User: What chemical problem does this site pose? The target is a cAMP-binding domain from Ekhidna, of the kind found in CRP and protein kinase regulatory subunits.

Reply: A binder must cover greasy side chains on helices and strands while accommodating the charged groups among them, which are costly to bury unpaired. Every structure and binding verdict here is computed, not measured.

User: The target is: MQSHIFESYFGKYIDISPEALEFLNASFQEMNYSGREMIVESGGYAKYFYFVLSGVQALYIINEKGEKVILGFSFKGSPSGAFDSFITSKPSHFFLEALSPSKLIGINKQKFDELFERFPEFYKWRALFMEDILLGRISREVEITTMTAKKRFDAFVKRCPPELLEIPQKYLASYLNMKPETFSRLRALRD

The starting 64-residue minibinder is: NKERREFLDYIYSYLEKIARRYRNGEDVNENYLIFRFYLLVQYAFFFGTKEDVEKILDLFDETF

Folding the sequences together gives this model.
Amino acid sequence: MQSHIFESYFGKYIDISPEALEFLNASFQEMNYSGREMIVESGGYAKYFYFVLSGVQALYIINEKGEKVILGFSFKGSPSGAFDSFITSKPSHFFLEALSPSKLIGINKQKFDELFERFPEFYKWRALFMEDILLGRISREVEITTMTAKKRFDAFVKRCPPELLEIPQKYLASYLNMKPETFSRLRALRD
Amino acid sequence: NKERREFLDYIYSYLEKIARRYRNGEDVNENYLIFRFYLLVQYAFFFGTKEDVEKILDLFDETF
Repeated sequence: MQSHIFESYFGKYIDISPEALEFLNASFQEMNYSGREMIVESGGYAKYFYFVLSGVQALYIINEKGEKVILGFSFKGSPSGAFDSFITSKPSHFFLEALSPSKLIGINKQKFDELFERFPEFYKWRALFMEDILLGRISREVEITTMTAKKRFDAFVKRCPPELLEIPQKYLASYLNMKPETFSRLRALRD
Repeated sequence: NKERREFLDYIYSYLEKIARRYRNGEDVNENYLIFRFYLLVQYAFFFGTKEDVEKILDLFDETF
């Protein structure tokens, strides 16, 4: 089972040697969170880089008006974490919250750095995986700046993993830069 | 590599200009600016250094 998990996250990009697999198994820990549980608070420290096995997490910041600004979601098959704090070992500017019951696997900073020192082939994963992530981020940027609310909604629904549709609509509306009422109306029209 | 370093520096410079406009009271969408900071932090996490991330966060603190 654990080799299948690591093949799912890394195997698209690199071949995992038996030695690297043994290191990954020893270094990643399973961590579970309840729904609506804070994983990292702003001003707190992020000790782990995560991969998501199940559930939905949101990364956000609270603006000057006290509103949550949703920066992104994480879900099965993606990384998660407050990367500012993880890499710098300083307090996070972000909140990371489990929006639903979540199962993650996490690796601490020391073991994360050791992974790349001992198994340099993982730099290939790091580069290629981030290119895939950036393409998604660029697409969202283009959608927000060039598309109507209806087009943004349609594009999102087409690519959205099923578990993301089960979170409160206000978070999805915030992510798509539209009012909750607009999101709700558009969703009703699709039915 | 050199191309990724140049891209990071370019986006940082662009973000710095927008942040300055925001601080000066110009019509800059706050949430849009926050999204840009987040994207740059993510990019620097994967392709930059700890110092790059710290520099971006310092700019964030100066802006907000």

Swaps are in the binder, and the residues they touch are the target's. First comes p.Arg36Ile/p.Gln42Arg/p.Asp61Glu. On helix 2, Arg36 pairs with Glu141 and Gln42 hydrogen-bonds to Arg137; on helix 3, Asp61 hydrogen-bonds to His93. Would this hurt binding?

Reply: Yes, it's predicted to hurt. No reliable pose emerges, though placing arginine near the target's Arg137 may cause repulsion.

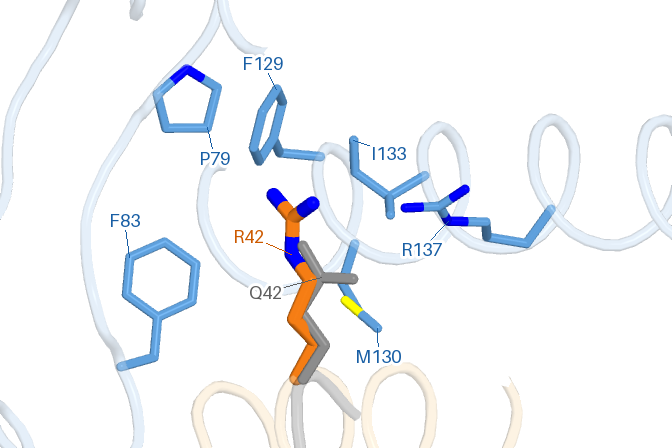
The p.Gln42Arg swap near Phe83, Met130 and Arg137, with the old side chain gray, the new orange and target residues blue. The close-ups each come from a single predicted structure, whose polar contacts are dashed; some don't hold up in repeat predictions, and the text doesn't count them.

User: Would you expect p.Leu57Val/p.Phe60Leu to help? On helix 3, Leu57 rests on Asp84 and His93, and Phe60 on Ile61 and His93.

Reply: No, it should hinder engagement. The pose is uncertain, but smaller side chains might leave His93 poorly covered.

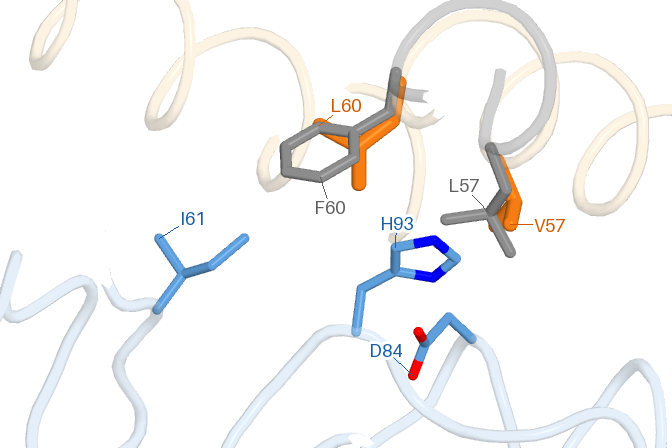
The p.Leu57Val/p.Phe60Leu swaps near Ile61, Asp84 and His93.

User: Does p.Tyr38Asn/p.Phe47Tyr improve or worsen binding? On helix 2, Tyr38 contacts Leu59 and Leu71 and hydrogen-bonds to Arg137; Phe47 touches Ala127 and Met130.

Reply: It's predicted to worsen it, leaving no trustworthy pose. Both swaps add polarity against greasy partners, so either could be responsible.

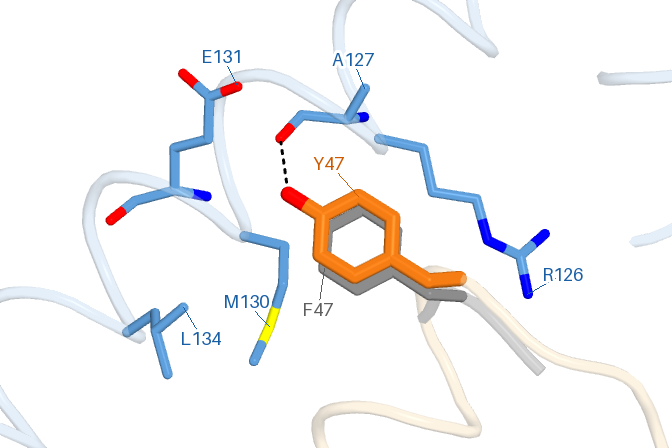
The p.Phe47Tyr swap near Ala127 and Met130.

User: Would p.Ile11Leu/p.Phe35Asn/p.Gln42Leu hurt? Ile11, on helix 1, has no lasting contact, Phe35 lies against Leu71 and Arg140, and Gln42 bonds to Arg137.

Reply: No, it should help, actually, and this mutant becomes the current lead. Leu11 stays clear, Asn35 hydrogen-bonds to Arg137 as the binder's Tyr38 lets go, and Leu42 meets Phe83. Leucine plausibly suits that aromatic neighbor, though no swap is isolated.

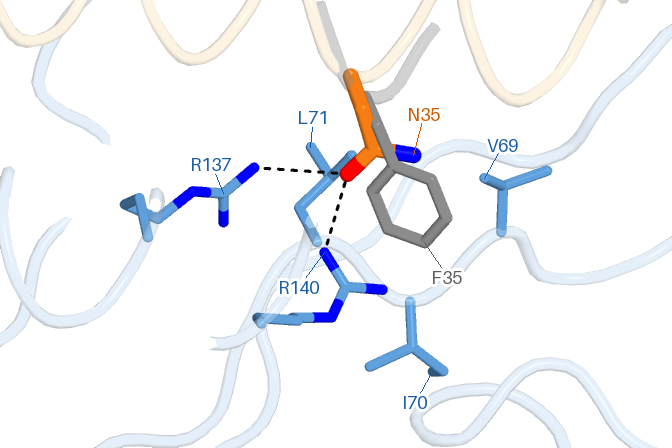
The p.Phe35Asn swap near Leu71, Arg137 and Arg140.

User: Should p.Ile34Val/p.Val53Ile help? Ile34 touches Val69, while Val53, on helix 3, sits against Asp84, Ile87 and Thr88.

Reply: No, it should hinder engagement. Without a dependable pose, lost reach at 34 and crowding at 53 are only guesses.

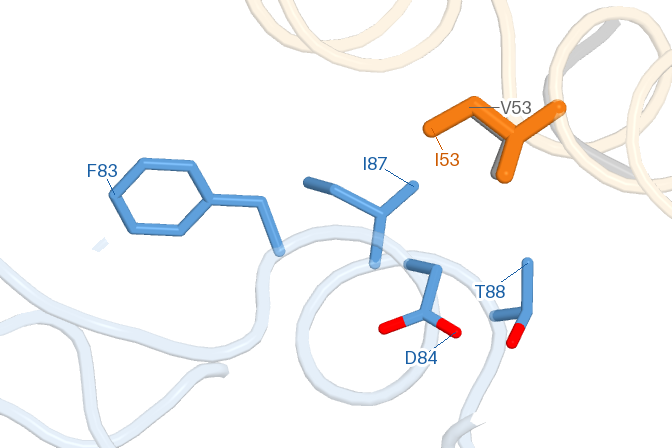
The p.Val53Ile swap near Asp84, Ile87 and Thr88.

User: Is p.Glu30Asn/p.Glu54Val better or worse? Glu30, on helix 2, grazes Asn63; Glu54, on helix 3, touches Thr88 and forms a salt bridge with Lys90.

Reply: Neither; it looks neutral in the prediction, so the lead stays. Asn30 brushes Asn63 and Glu64, and Val54 keeps only Thr88. New hydrogen bonds from the binder's Tyr22 and Asn31 might offset the lost bridge.

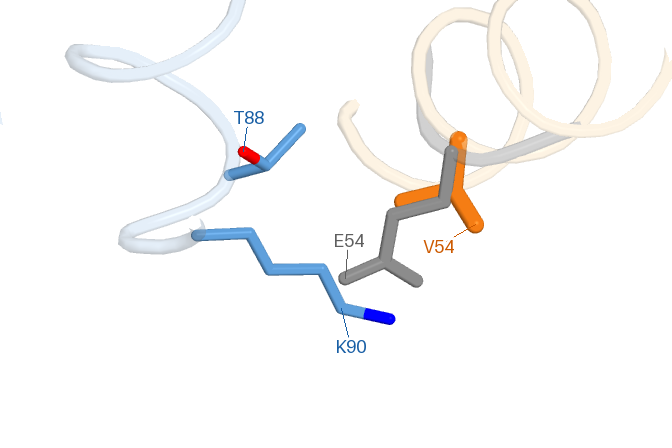
The p.Glu54Val swap near Thr88 and Lys90.

User: Would p.Glu54Asn alone hurt, given that same bridge?

Reply: No, likely no real effect, and it isn't kept. Asn54 touches Thr88 and hydrogen-bonds to Lys90, suggesting the charge is dispensable.

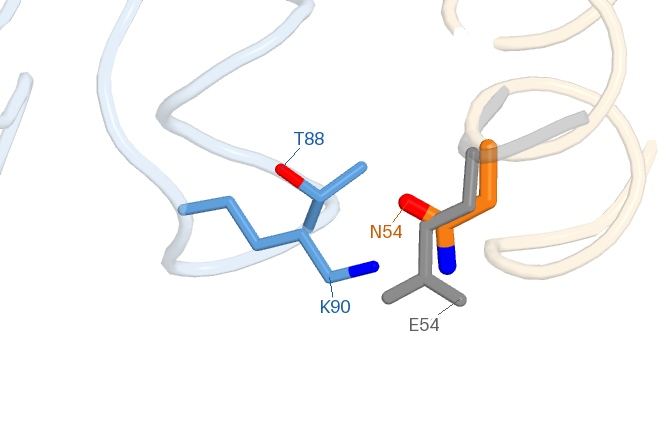
The p.Glu54Asn swap near Thr88 and Lys90.

User: Would you expect p.Leu57Phe/p.Phe60Gln to help, where both old residues lean on His93?

Reply: No, it should hinder engagement severely. No credible pose remains; a ring may crowd position 57, or glutamine may cover Ile61 poorly.

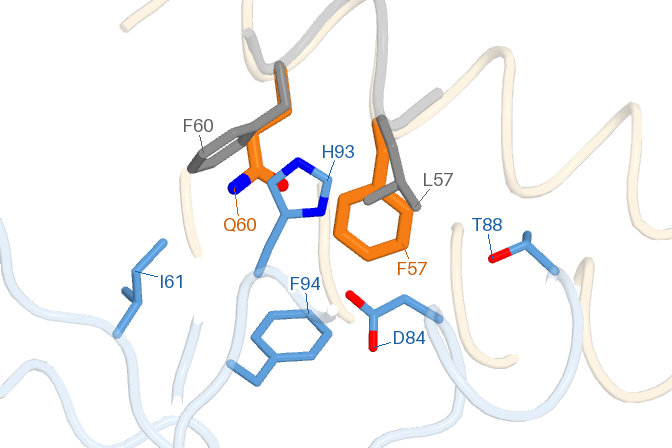
The p.Leu57Phe/p.Phe60Gln swaps near Ile61, Asp84 and His93.

User: Does p.Glu30His/p.Tyr38Met/p.Leu39Met improve or worsen things? Glu30 skims Asn63, Tyr38 now contacts Leu59, Leu71, Phe94 and Arg137, and Leu39 touches Arg137.

Reply: It worsens predicted binding greatly, with no settled pose. Flexible methionine may be a poor substitute for the broad ring at 38.

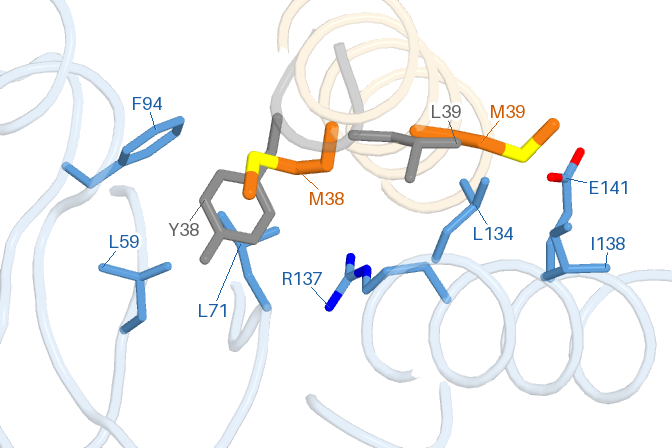
The p.Tyr38Met/p.Leu39Met swaps near Leu59, Leu71, Phe94 and Arg137.

User: Would p.Tyr38Ala/p.Phe45Tyr hurt? Tyr38 has those same partners, and Phe45, on helix 2, nestles among Phe49, Phe83, Phe86, Ile87 and Phe112, its backbone hydrogen-bonded to Arg126.

Reply: Yes, it's predicted to hurt badly. The pose is unresolved, but alanine could leave a gap, and tyrosine could bury an unpartnered hydroxyl.

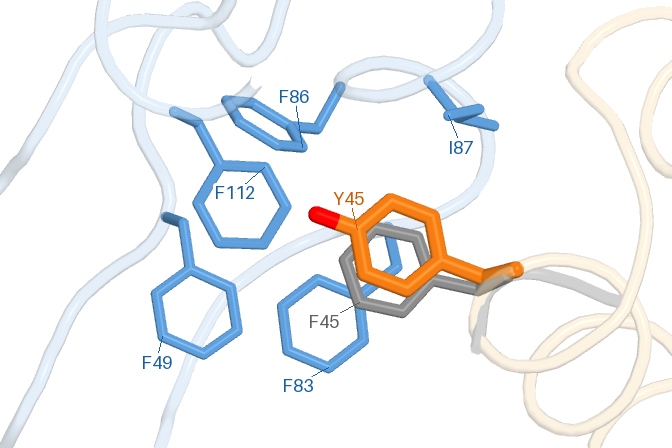
The p.Phe45Tyr swap, laid onto the earlier design's pose, among Phe49, Phe83, Phe86, Ile87 and Phe112.

User: Should p.Leu39Tyr/p.Leu42Ala help? These leucines touch Arg137 and Phe83, respectively.

Reply: No, expect much poorer engagement. With no convincing pose, I can only suspect that alanine uncovers Phe83 or the hydroxyl fits badly.

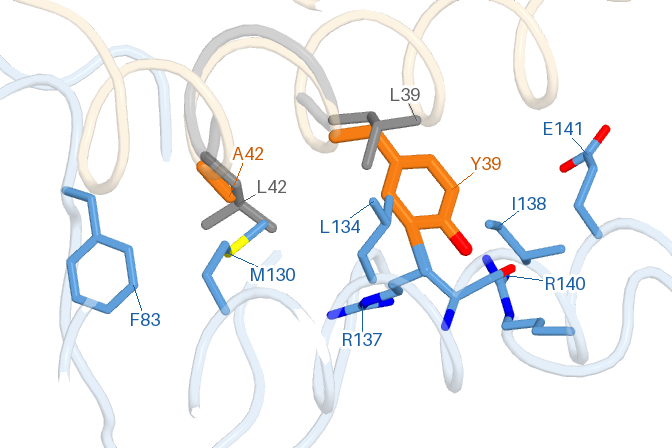
The p.Leu39Tyr/p.Leu42Ala swaps near Phe83, Leu134 and Arg137.

User: Is p.Phe45Met alone better or worse in that phenylalanine-lined pocket?

Reply: Worse, by prediction. Met45 keeps Phe49, Phe83, Ile87 and the backbone bond but misses Phe86 and Phe112, and the binder's Phe46 loses its bond to Arg126. A nonpolar ring apparently fills this pocket more completely.

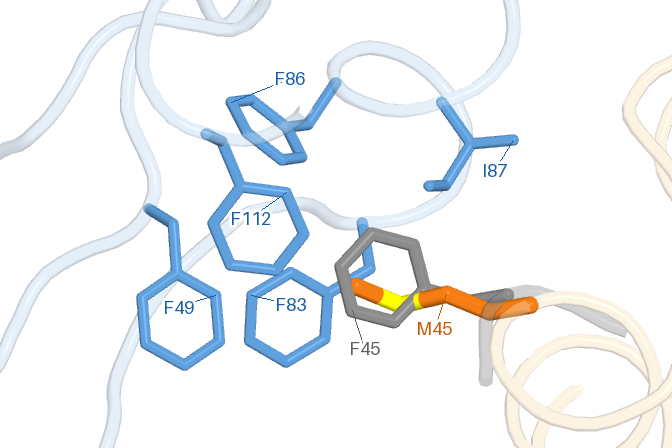
The p.Phe45Met swap among Phe49, Phe83, Phe86, Ile87 and Phe112.

User: Would p.Glu30Gln/p.Val41Ile hurt? Glu30 only brushes Asn63, and Val41, on helix 2, rests on Asp84.

Reply: No, it should help, and it becomes the current lead. Gln30 settles against Glu64, and Ile41 adds Phe94. Removing a charge near an acid and extending a greasy side chain could both contribute.

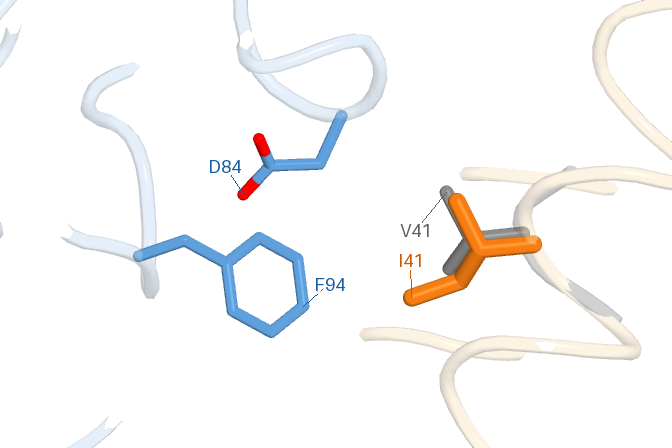
The p.Val41Ile swap near Asp84 and Phe94.

User: Would you expect p.Tyr22Ile/p.Tyr43Leu to help? Tyr22, on helix 1, grazes Glu64; Tyr43, on helix 2, covers Met130 and Leu134.

Reply: No, it should hinder engagement. Leu43 keeps both partners, but Ile22 and the binder's Gln30 lose touch with Glu64, perhaps loosening the hold on that loop.

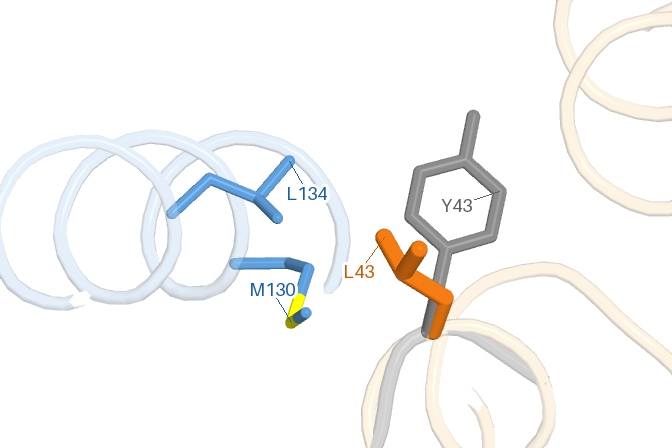
The p.Tyr43Leu swap near Met130 and Leu134.

User: Does p.Asn35His improve or worsen binding? Asn35 hydrogen-bonds to Arg137 and Arg140.

Reply: It's predicted to improve it, making this the current lead. His35 keeps both bonds and adds packing against Leu71 and Arg140. A polar ring seems to combine phenylalanine's coverage with asparagine's bonding.

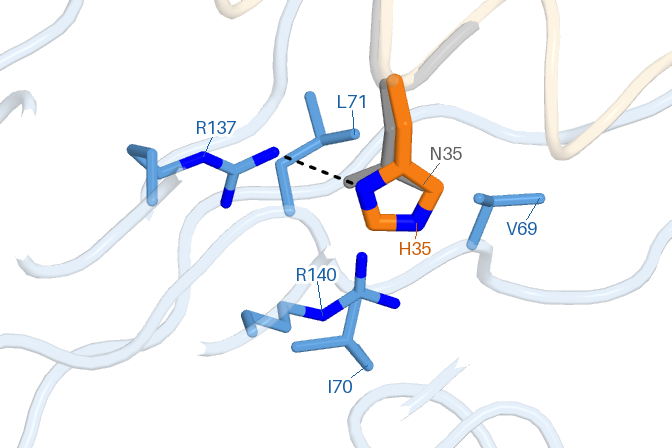
The p.Asn35His swap near Leu71, Arg137 and Arg140.

User: Would p.Ile34Phe/p.Arg36Glu hurt? Ile34 touches Ile61 and Val69, and Arg36 pairs with Glu141.

Reply: No, it should help, and it takes over as the current lead. Phe34 keeps both partners and adds Asn63, which the binder's Gln30 also reaches. Glu36 faces a like charge in Glu141, so the added packing may outweigh that cost.

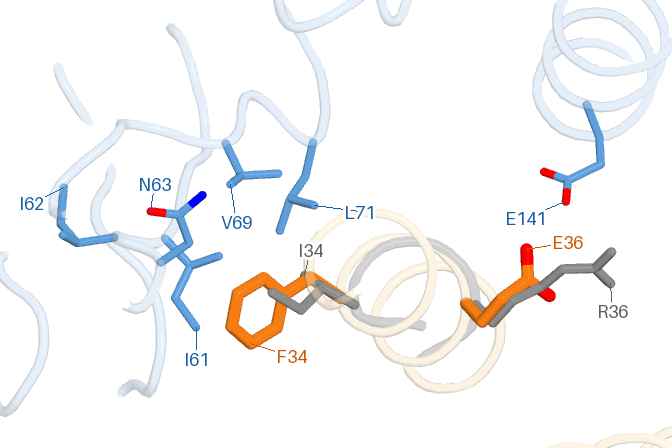
The p.Ile34Phe/p.Arg36Glu swaps near Ile61, Asn63, Val69 and Glu141.

User: Should p.Leu39Phe/p.Phe47Met help? Leu39 contacts Leu134 and Arg137, and Phe47 contacts Ala127 and Met130.

Reply: Yes, it should help, and both swaps join the current lead. Phe39 adds Met130, while Met47 keeps the old partners. Elsewhere, the binder's Phe7 reaches Leu134, its Phe46 reaches Trp125 and its Glu36 pairs with Arg137, though His35 loses both arginine bonds. Broader greasy coverage may explain the gain.

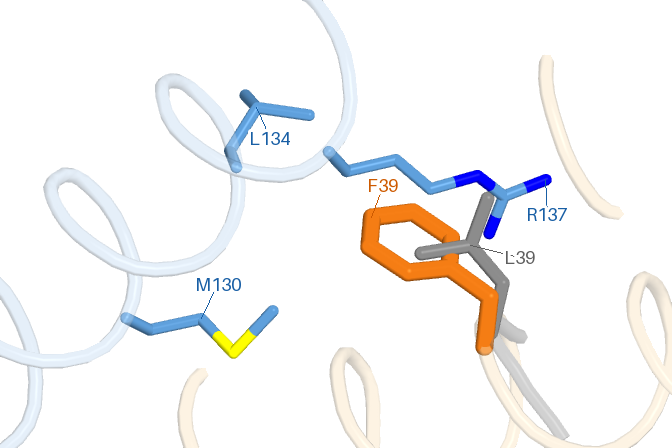
The p.Leu39Phe swap near Met130, Leu134 and Arg137.

User: Is p.Phe34Ile/p.Tyr38Asn/p.Asp61Val better or worse? Phe34 touches Ile61 and Asn63, Tyr38 covers Leu59 and Leu71, and Asp61 hydrogen-bonds to His93.

Reply: Far worse, as modelled. Ile34 trades Asn63 for Val69 and Leu71, Asn38 bonds to Leu71's backbone but abandons Leu59, and Val61 scarcely reaches His93. The binder's Gln30 and Asn31 also lose their loop hydrogen bonds, so the damage is probably shared.

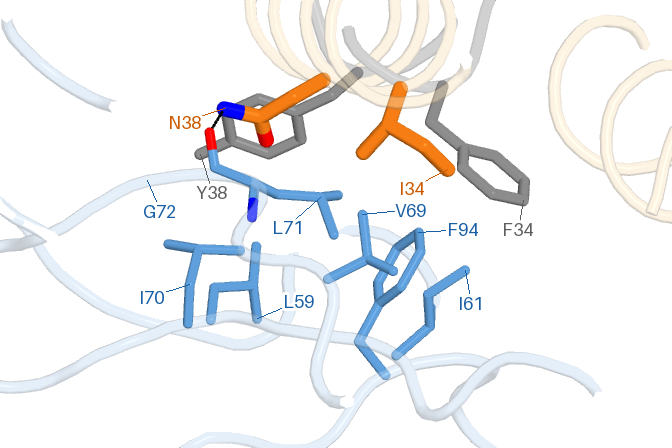
The p.Phe34Ile/p.Tyr38Asn swaps near Leu59, Ile61, Val69 and Leu71.

User: Which design comes out best?

Reply: The lead that gained p.Leu39Phe/p.Phe47Met, with a confidently modelled interface and far better predicted binding than the start: NKERREFLDYLYSYLEKIARRYRNGEDVNQNYLFHEFYFLILYAFFMGTKEDVEKILDLFDETF

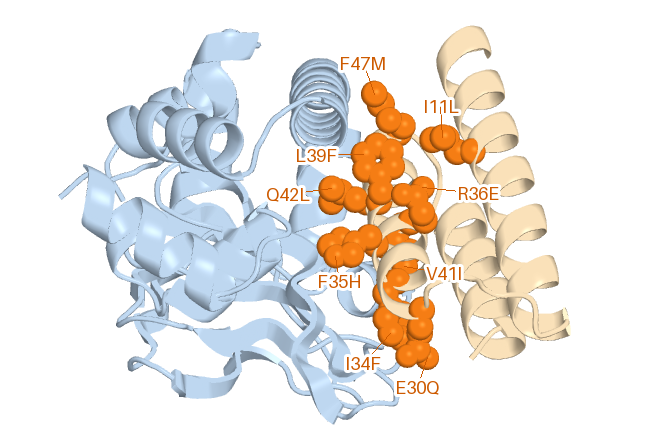
The final complex, with the target pale blue, the binder pale orange and side chains that differ from the start as orange spheres.

User: So what does this target want?

Reply: The predictions favor a largely nonpolar face on the binder's helix 2. Phe45 fills the aromatic pocket, Phe46 lies along Trp125, Phe129 and Met130, and both backbones bond to Arg126. Around them, the favored choices are Leu42 against Phe83, Ile41 against Phe94, and Phe39 and Met47 over Met130. Toward the strands and the adjoining loop, they are rings at 34 and 38, histidine at 35 and glutamine at 30. On helix 3, keep Leu57, Phe60 and Asp61 around His93; position 54 tolerates losing its charge.

The clearest evidence, from single swaps, favors histidine over asparagine at 35 and phenylalanine over methionine at 45. The other warnings come from combined swaps and are less certain: avoid replacing Tyr38, shrinking or charging position 42, disturbing Leu57 and Phe60 together, or adding hydroxyls to the rings at 39, 45 and 47.